# Mutating a minibinder against a phage head-tail joining protein

The target is a phage head-tail joining protein from Eubacteriales.

Target sequence: MRKMNQRIIISKYIGEVQNDNGFDEPTWDDEYYSCWSAFKQVSGKEFISAKANNSENIVTFTVRYCNKTKVLLEVGETKKYKVIYKNNDYDILFCSDYNNLHQWIDIKAEVKV

Starting minibinder sequence: SQRQQLDQELMSLYQQHYEAAYELYELNKKPDRKSPAGRRKRRRIKAKIARLNAKIDAVEEKLQQ

Folding the sequences together gives this model.
């Protein structure tokens, strides 16, 4: 069983502001929710499958199901969030509530370069 | 510091919650899950999960202050 020993921030999109060059830049609430998670990186076998889908760096963050995280399961809401882990931003690809147990949420994410 | 102690407590509570939730998931797959003994085991672990969720929420609220 994986360990719940990886600290993450779930950040919420606030809106956009124009930068000095006239381009819109997203702004994020990095204090939306901070929690402990279990971490899994794509294995060699899963890497081959992910490569067919052009997703080489997929990871899973497993977090507790709660009022702050259940929003990730709502259609249209998932894209308003990202994960910050070890100073890297991760784009959320999709989230699942395993068998609708309402116990934990698997966040499938990819590091943003 | 108090925040570091609360954060360490929180990590421990998260691990206990994850293990308890996994135990319930395994119990839900057993053939005897609806027997009197199976129902007692599932009820006990559900109560543990509820207590852990309440403790986690309380500690997280303290950390927000």
């Amino acid at each position: 069983m994986r360990k719940m020993n990886q600290r993450i921030i779930i950040s919420k999109y606030i809106g956009e502001v124009q930068n000095d060059n006239g381009f819109d830049e997203p702004t994020w609430d990095d204090e939306y929710y901070s929690c402990w998670s279990a971490f899994k990186q794509v294995s060699g076998k899963e890497f081959i499958s992910a490569k067919a889908n052009n997703s080489e760096n997929i990871v899973t963050f497993t977090v507790r199901y709660c009022n702050k995280t259940k929003v990730l399961l709502e259609v249209g809401e998932t894209k308003k969030y990202k994960v910050i882990y070890k100073n890297n931003d991760y784009d959320i690809l999709f989230c699942s509530d395993y068998n609708n147990l309402h116990q934990w949420i698997d966040i499938k994410a990819e590091v943003k370069v | 510091s108090q925040r570091q102690q609360l954060d360490q407590e929180l990590m421990s509570l998260y691990q206990q919650h994850y293990e308890a939730a996994y135990e319930l998931y395994e119990l839900n797959k057993k053939p005897d899950r609806k027997s009197p003994a199976g129902r007692r085991k599932r009820r006990r672990i559900k109560a543990k999960i509820a207590r852990l969720n309440a403790k986690i929420d309380a500690v997280e609220e303290k950390l927000q202050q």

Every structure described here, and every rise, fall or lack of change in binding, is a computed estimate rather than a measurement.

## Step 1: Y22W

In the presence of Y22W, predicted binding to the target appears unaffected. Tyr22, on the binder's first helix, rests against target Met1. Tryptophan keeps that contact and extends to target Trp104, but the added surface brings no evident benefit. The starting sequence remains the working design.

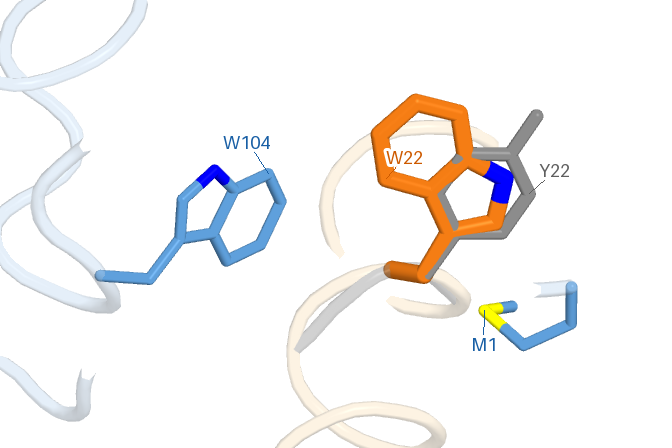
Y22W beside target Met1 and Trp104, with the old side chain in gray, the new one in orange and target residues in blue. Only one of the repeated predictions is pictured each time, with dashes for its possible hydrogen bonds; only those that persist from model to model count as bonds in the text.

## Step 2: D57W and E60I

D57W and E60I leave the design a far weaker binder in the prediction. On the binder's second helix, Asp57 and Glu60 form salt bridges with target Arg64, and Glu60 also hydrogen-bonds to target Tyr33. The variant cannot be placed reliably, so its contacts are unknown. Removing the acidic partners of an arginine is a plausible cause, and both mutations are dropped.

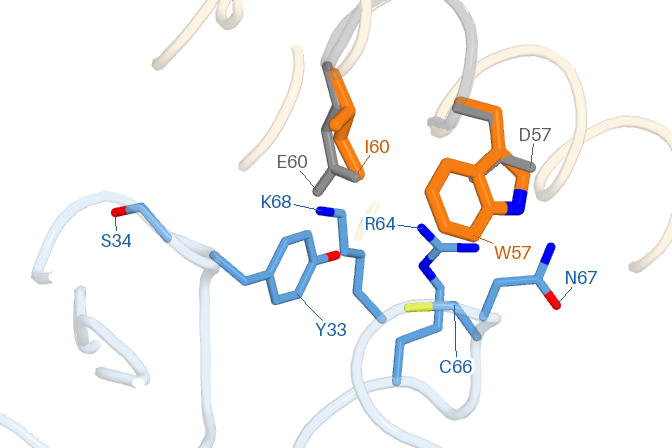
D57W and E60I, with the variant overlaid on the earlier design's pose, near target Tyr33, Arg64 and Lys68.

## Step 3: Y14F

As long as Y14F is included, the binder is expected to outbind the working design. Tyr14, on the first helix, lies against target Met4, Cys35, Trp36 and Arg64 and hydrogen-bonds to target Tyr33. Phenylalanine keeps the packing and gives up the bond. Burying a hydroxyl means stripping away its water, which here may cost more than the bond repays. Y14F is carried forward.

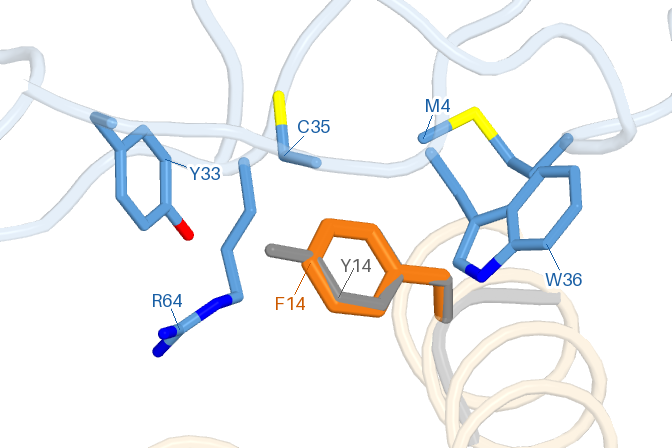
Y14F among target Met4, Tyr33, Cys35, Trp36 and Arg64.

## Step 4: D7G

After D7G, the binder shows about the same predicted affinity as the working design. Asp7, early in the first helix, has a backbone-mediated hydrogen bond with target Trp36, whereas glycine only grazes that residue. The aspartate seems to contribute little, but with nothing gained it stays.

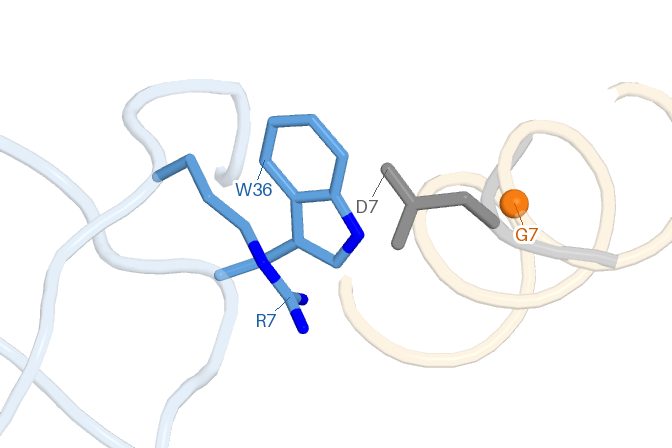
D7G beside target Arg7 and Trp36.

## Step 5: D7F and M11S

The prediction places D7F with M11S far below the working design. Binder Phe7 trades the hydrogen bond with target Trp36 for packing against target Arg7. A helical turn away, binder Met11 spans target Asn5 and Trp36, while serine reaches only Trp36. Losing methionine's nonpolar bulk could explain the drop, though the phenylalanine may share the blame. Neither is kept.

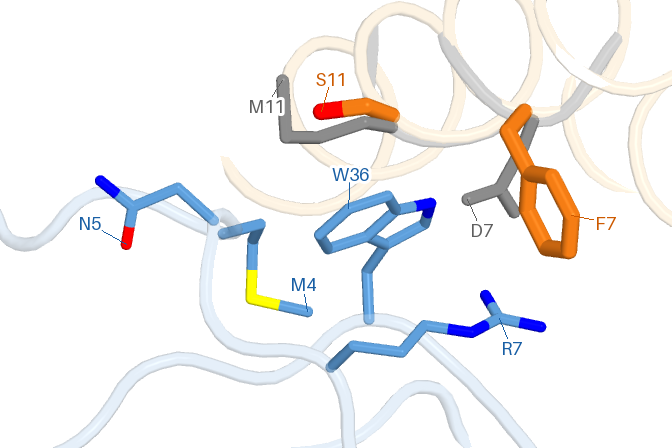
D7F and M11S near target Met4, Asn5, Arg7 and Trp36.

## Step 6: L10S

If the binder undergoes L10S, its complex with the target is predicted to form more readily. Leu10, on the first helix, presses against target Trp36, and serine replaces that packing with a hydrogen bond. Elsewhere, binder Gln15 gains a bond to the backbone of target Arg2, and binder Glu60 exchanges its bond to target Tyr33 for a salt bridge with target Arg7. The benefit may be local or may come from these wider adjustments. L10S joins the working design.

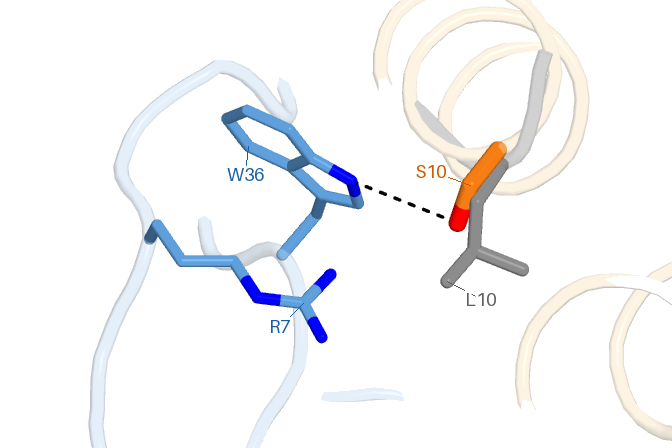
L10S beside target Arg7 and Trp36.

## Step 7: I49E

With I49E present, modelled binding appears essentially unchanged. Ile49, on the second helix, leans on target Gln103, which glutamate hardly reaches. Tolerance of such different chemistry suggests that this contact carries little weight. The working design keeps Ile49.

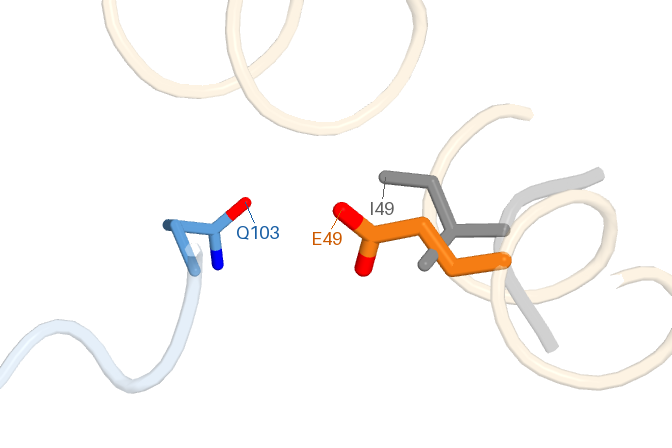
I49E beside target Gln103.

## Step 8: F14Y

F14Y leaves the design a weaker predicted binder. The restored tyrosine covers target Met4, Cys35, Trp36 and Arg64 just as phenylalanine does, and it recovers the hydrogen bond to target Tyr33. This echoes step 3, now with binder Ser10 in place, and supports the idea that the hydroxyl is a net cost even when it has a partner. Phe14 stays.

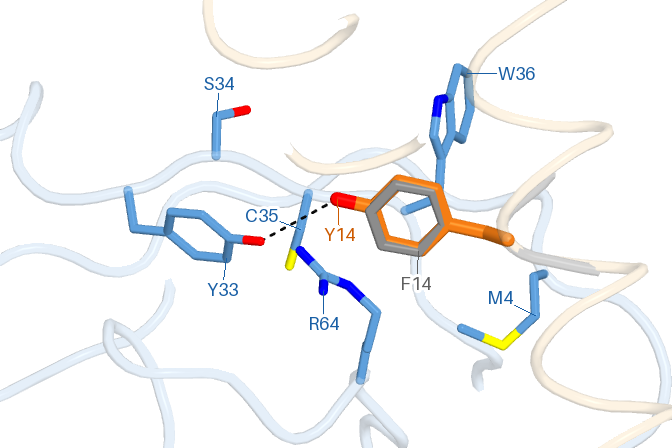
F14Y among target Met4, Tyr33, Cys35, Trp36 and Arg64.

## Step 9: Q15E

As long as it carries Q15E, the binder is expected to underperform the working design by a wide margin. Gln15, on the first helix, hydrogen-bonds to the backbone of target Arg2 and Met4 and lies along target Lys3 and Met4. Glutamate retains only the bond to Met4, and binder Glu19 and Tyr22 lose touch with target Met1. A carboxylate cannot donate hydrogen bonds and is costly to bury, which may unsettle this stretch despite the basic residues nearby. The mutation is discarded.

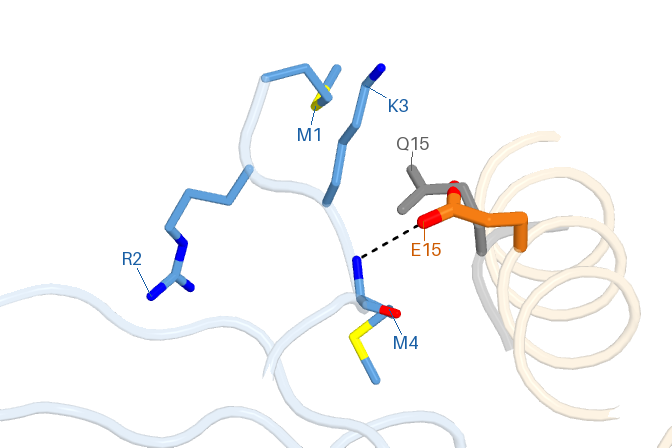
Q15E alongside target Met1, Arg2, Lys3 and Met4.

## Step 10: A21Y and Y22F

After A21Y and Y22F, the binder shows a large loss in computed affinity. Ala21, on the first helix, fits against target Gln103 and Trp104. Tyrosine there adds contacts with target Tyr98, Asn99 and Leu101, including hydrogen bonds, while binder Phe22 swaps target Trp104 for Tyr98. The richer contacts do not explain the loss. Crowding is one possibility, since binder His17 parts from target Arg64, but neither mutation is tested alone. Both are set aside.

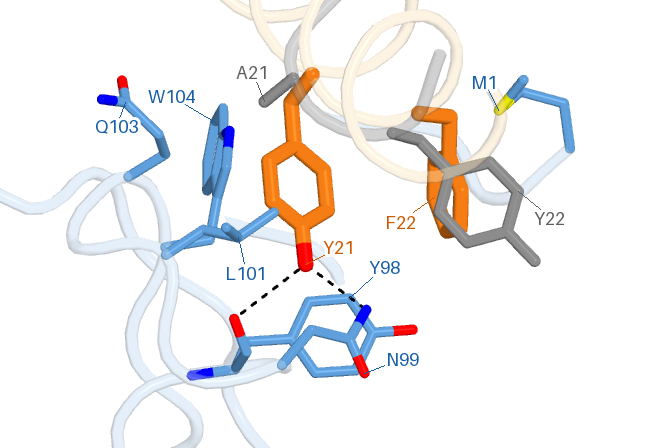
A21Y and Y22F near target Met1, Tyr98, Asn99, Gln103 and Trp104.

## Step 11: Q15M

The prediction places Q15M level with the working design. Methionine gives up glutamine's hydrogen bonds to the target backbone and nestles against target Met4 and Asn5. Those bonds therefore seem replaceable by packing, which points to charge as the likelier problem in step 9. Gln15 is retained.

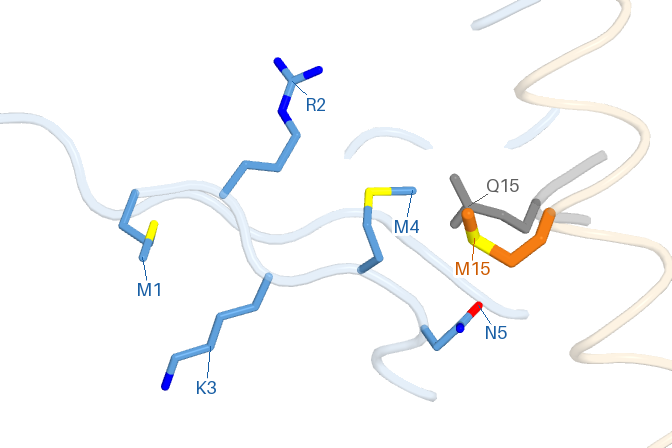
Q15M alongside target Arg2, Lys3, Met4 and Asn5.

## Step 12: H17Y and Y18K

If the binder undergoes H17Y and Y18K, the complex is predicted to form much less readily. Midway along the first helix, Tyr17 keeps histidine's contact with target Arg64 and adds hydrogen bonds to target Gln103. Binder Tyr18 covers target Met1, Arg2, Met4 and Trp104, whereas lysine loses Met1 and Arg2 and picks up target Ala38. Replacing a broad ring with a positive charge near the target's basic N-terminus is a reasonable suspect, although the mutations are not separated. Neither is adopted.

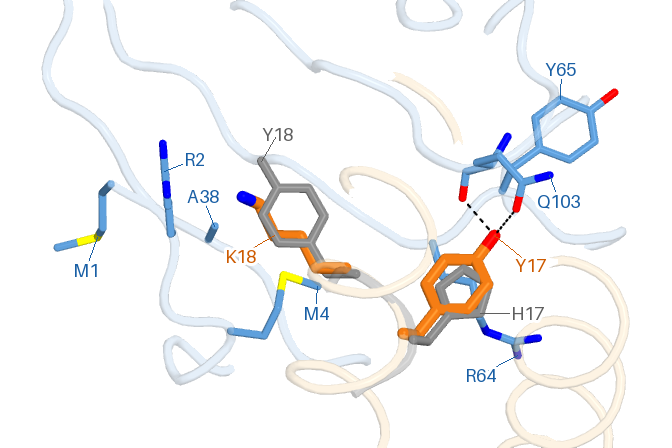
H17Y and Y18K near target Met1, Arg2, Met4, Ala38, Arg64 and Gln103.

## Step 13: H17W

In the presence of H17W, predicted binding appears diminished. Like histidine, tryptophan touches target Arg64, and it also reaches target Trp104. However, the binder shifts on the target, and its Phe14 comes away from target Met4, Cys35 and Arg64. The bulky indole seems to win its contact at a neighbour's expense, so His17 stays.

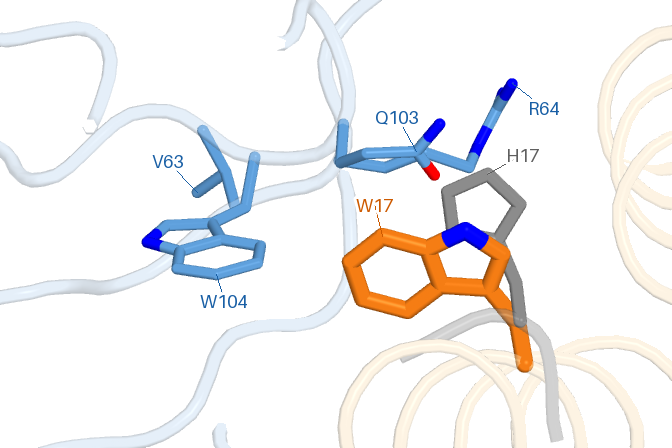
H17W near target Val63, Arg64, Gln103 and Trp104.

## Step 14: F14M

F14M leaves the design an equally good binder in the prediction. Methionine preserves the packing on target Met4, Trp36 and Arg64, though not on Cys35. Read with the tyrosine results, this suggests that the site favors a sizeable nonpolar side chain, which need not be aromatic. The working design keeps Phe14.

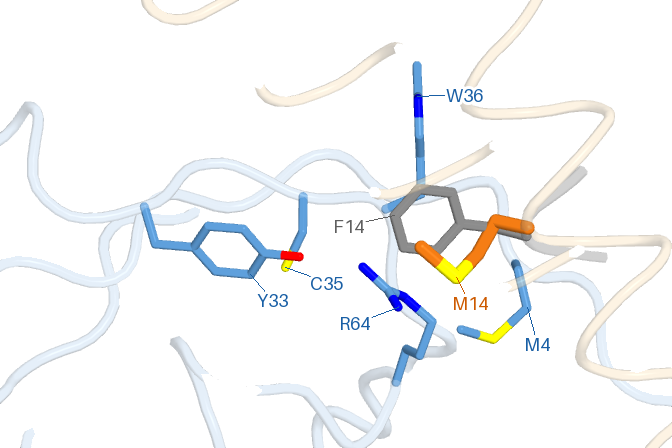
F14M among target Met4, Tyr33, Cys35, Trp36 and Arg64.

## Step 15: D7E and N28Q

With D7E and N28Q included, the binder is expected to outbind the working design. Binder Asp7 by now only skims target Trp36, while the longer glutamate packs against it and restores the backbone-mediated hydrogen bond. At the far end of the first helix, Asn28 has no stable partner, and Gln28 just brushes target Leu101. Binder His17 also gains a hydrogen bond to target Gln103, while binder Ser10 loses its bond to Trp36. Glu7 makes the more visible difference, but credit belongs to the pair, and both are carried forward.

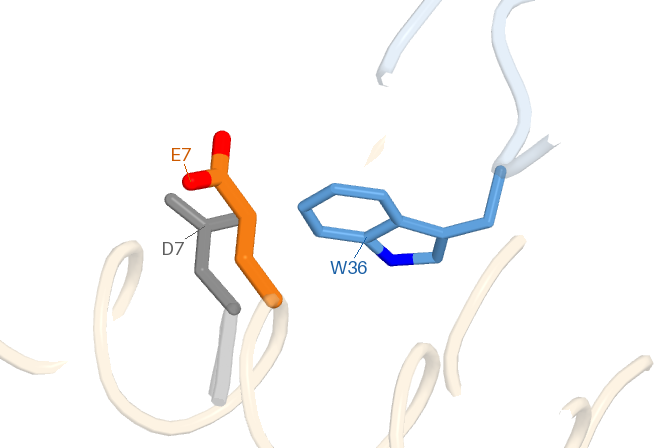
D7E beside target Trp36.

## Step 16: E60R

After E60R, the binder shows a steep loss in predicted affinity relative to the working design. Glu60, on the second helix, forms a salt bridge with target Arg7, whereas arginine merely rests on target Tyr33. Binder Glu7 and His17 also lose their hydrogen bonds. Reversing the charge probably turns attraction into repulsion near target Arg7 and Arg64. Glu60 stays.

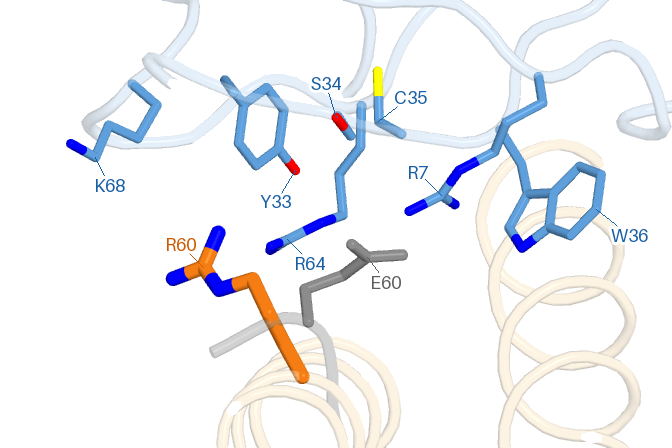
E60R near target Arg7, Tyr33, Trp36, Arg64 and Lys68.

## Step 17: Q28Y and N53Y

The prediction places Q28Y with N53Y far below the working design. Binder Tyr28 loses glutamine's faint contact with target Leu101. On the second helix, Asn53 hydrogen-bonds to target Arg64, while tyrosine instead lies across target Arg64, Tyr65 and Cys66 and bonds to the Tyr65 backbone. The arginine may prefer a compact polar partner, though an effect from position 28 cannot be excluded. Both mutations are dropped.

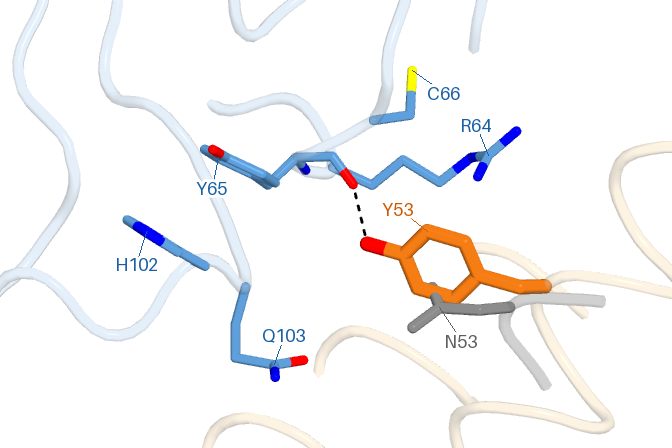
N53Y near target Arg64, Tyr65 and Cys66.

## The resulting design and what the target favors

The best design overall carries D7E, L10S, Y14F and N28Q. It is predicted to bind far better than the starting design, and its interface is modelled with confidence.

Final sequence: SQRQQLEQESMSLFQQHYEAAYELYELQKKPDRKSPAGRRKRRRIKAKIARLNAKIDAVEEKLQQ

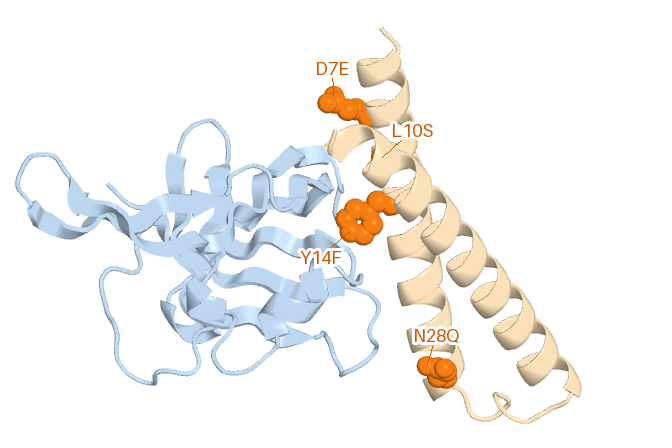
The whole final complex, with the target in pale blue, the binder in pale orange and side chains that differ from the start as orange spheres.

The predictions favor a first helix that lays nonpolar surface across target Met4, Trp36 and Trp104. Binder position 14 does better with phenylalanine or methionine than with tyrosine. Binder Met11, Tyr18 and the small Ala21 look worth preserving, although that evidence comes from paired mutations. Around this core, the binder fares better with serine than leucine at position 10, benefits from Glu7 together with Gln28, and accepts neutral glutamine or methionine at position 15.

On the second helix, the predictions favor acidic and compact polar partners for the target's arginines. The clearest case is binder Glu60 facing target Arg7, while paired mutations suggest keeping binder Asn53 and Asp57 against target Arg64. Binder position 49 tolerates glutamate and position 22 tolerates tryptophan, with no predicted gain.

The features to avoid in the binder are a tyrosine hydroxyl at position 14, a negative charge at 15, tryptophan at 17 and a positive charge at 60. Large aromatics at 21, 53 and 57 are also suspect. Against this target, added contacts are a poor guide to predicted affinity when they come at the expense of existing packing and charge pairing.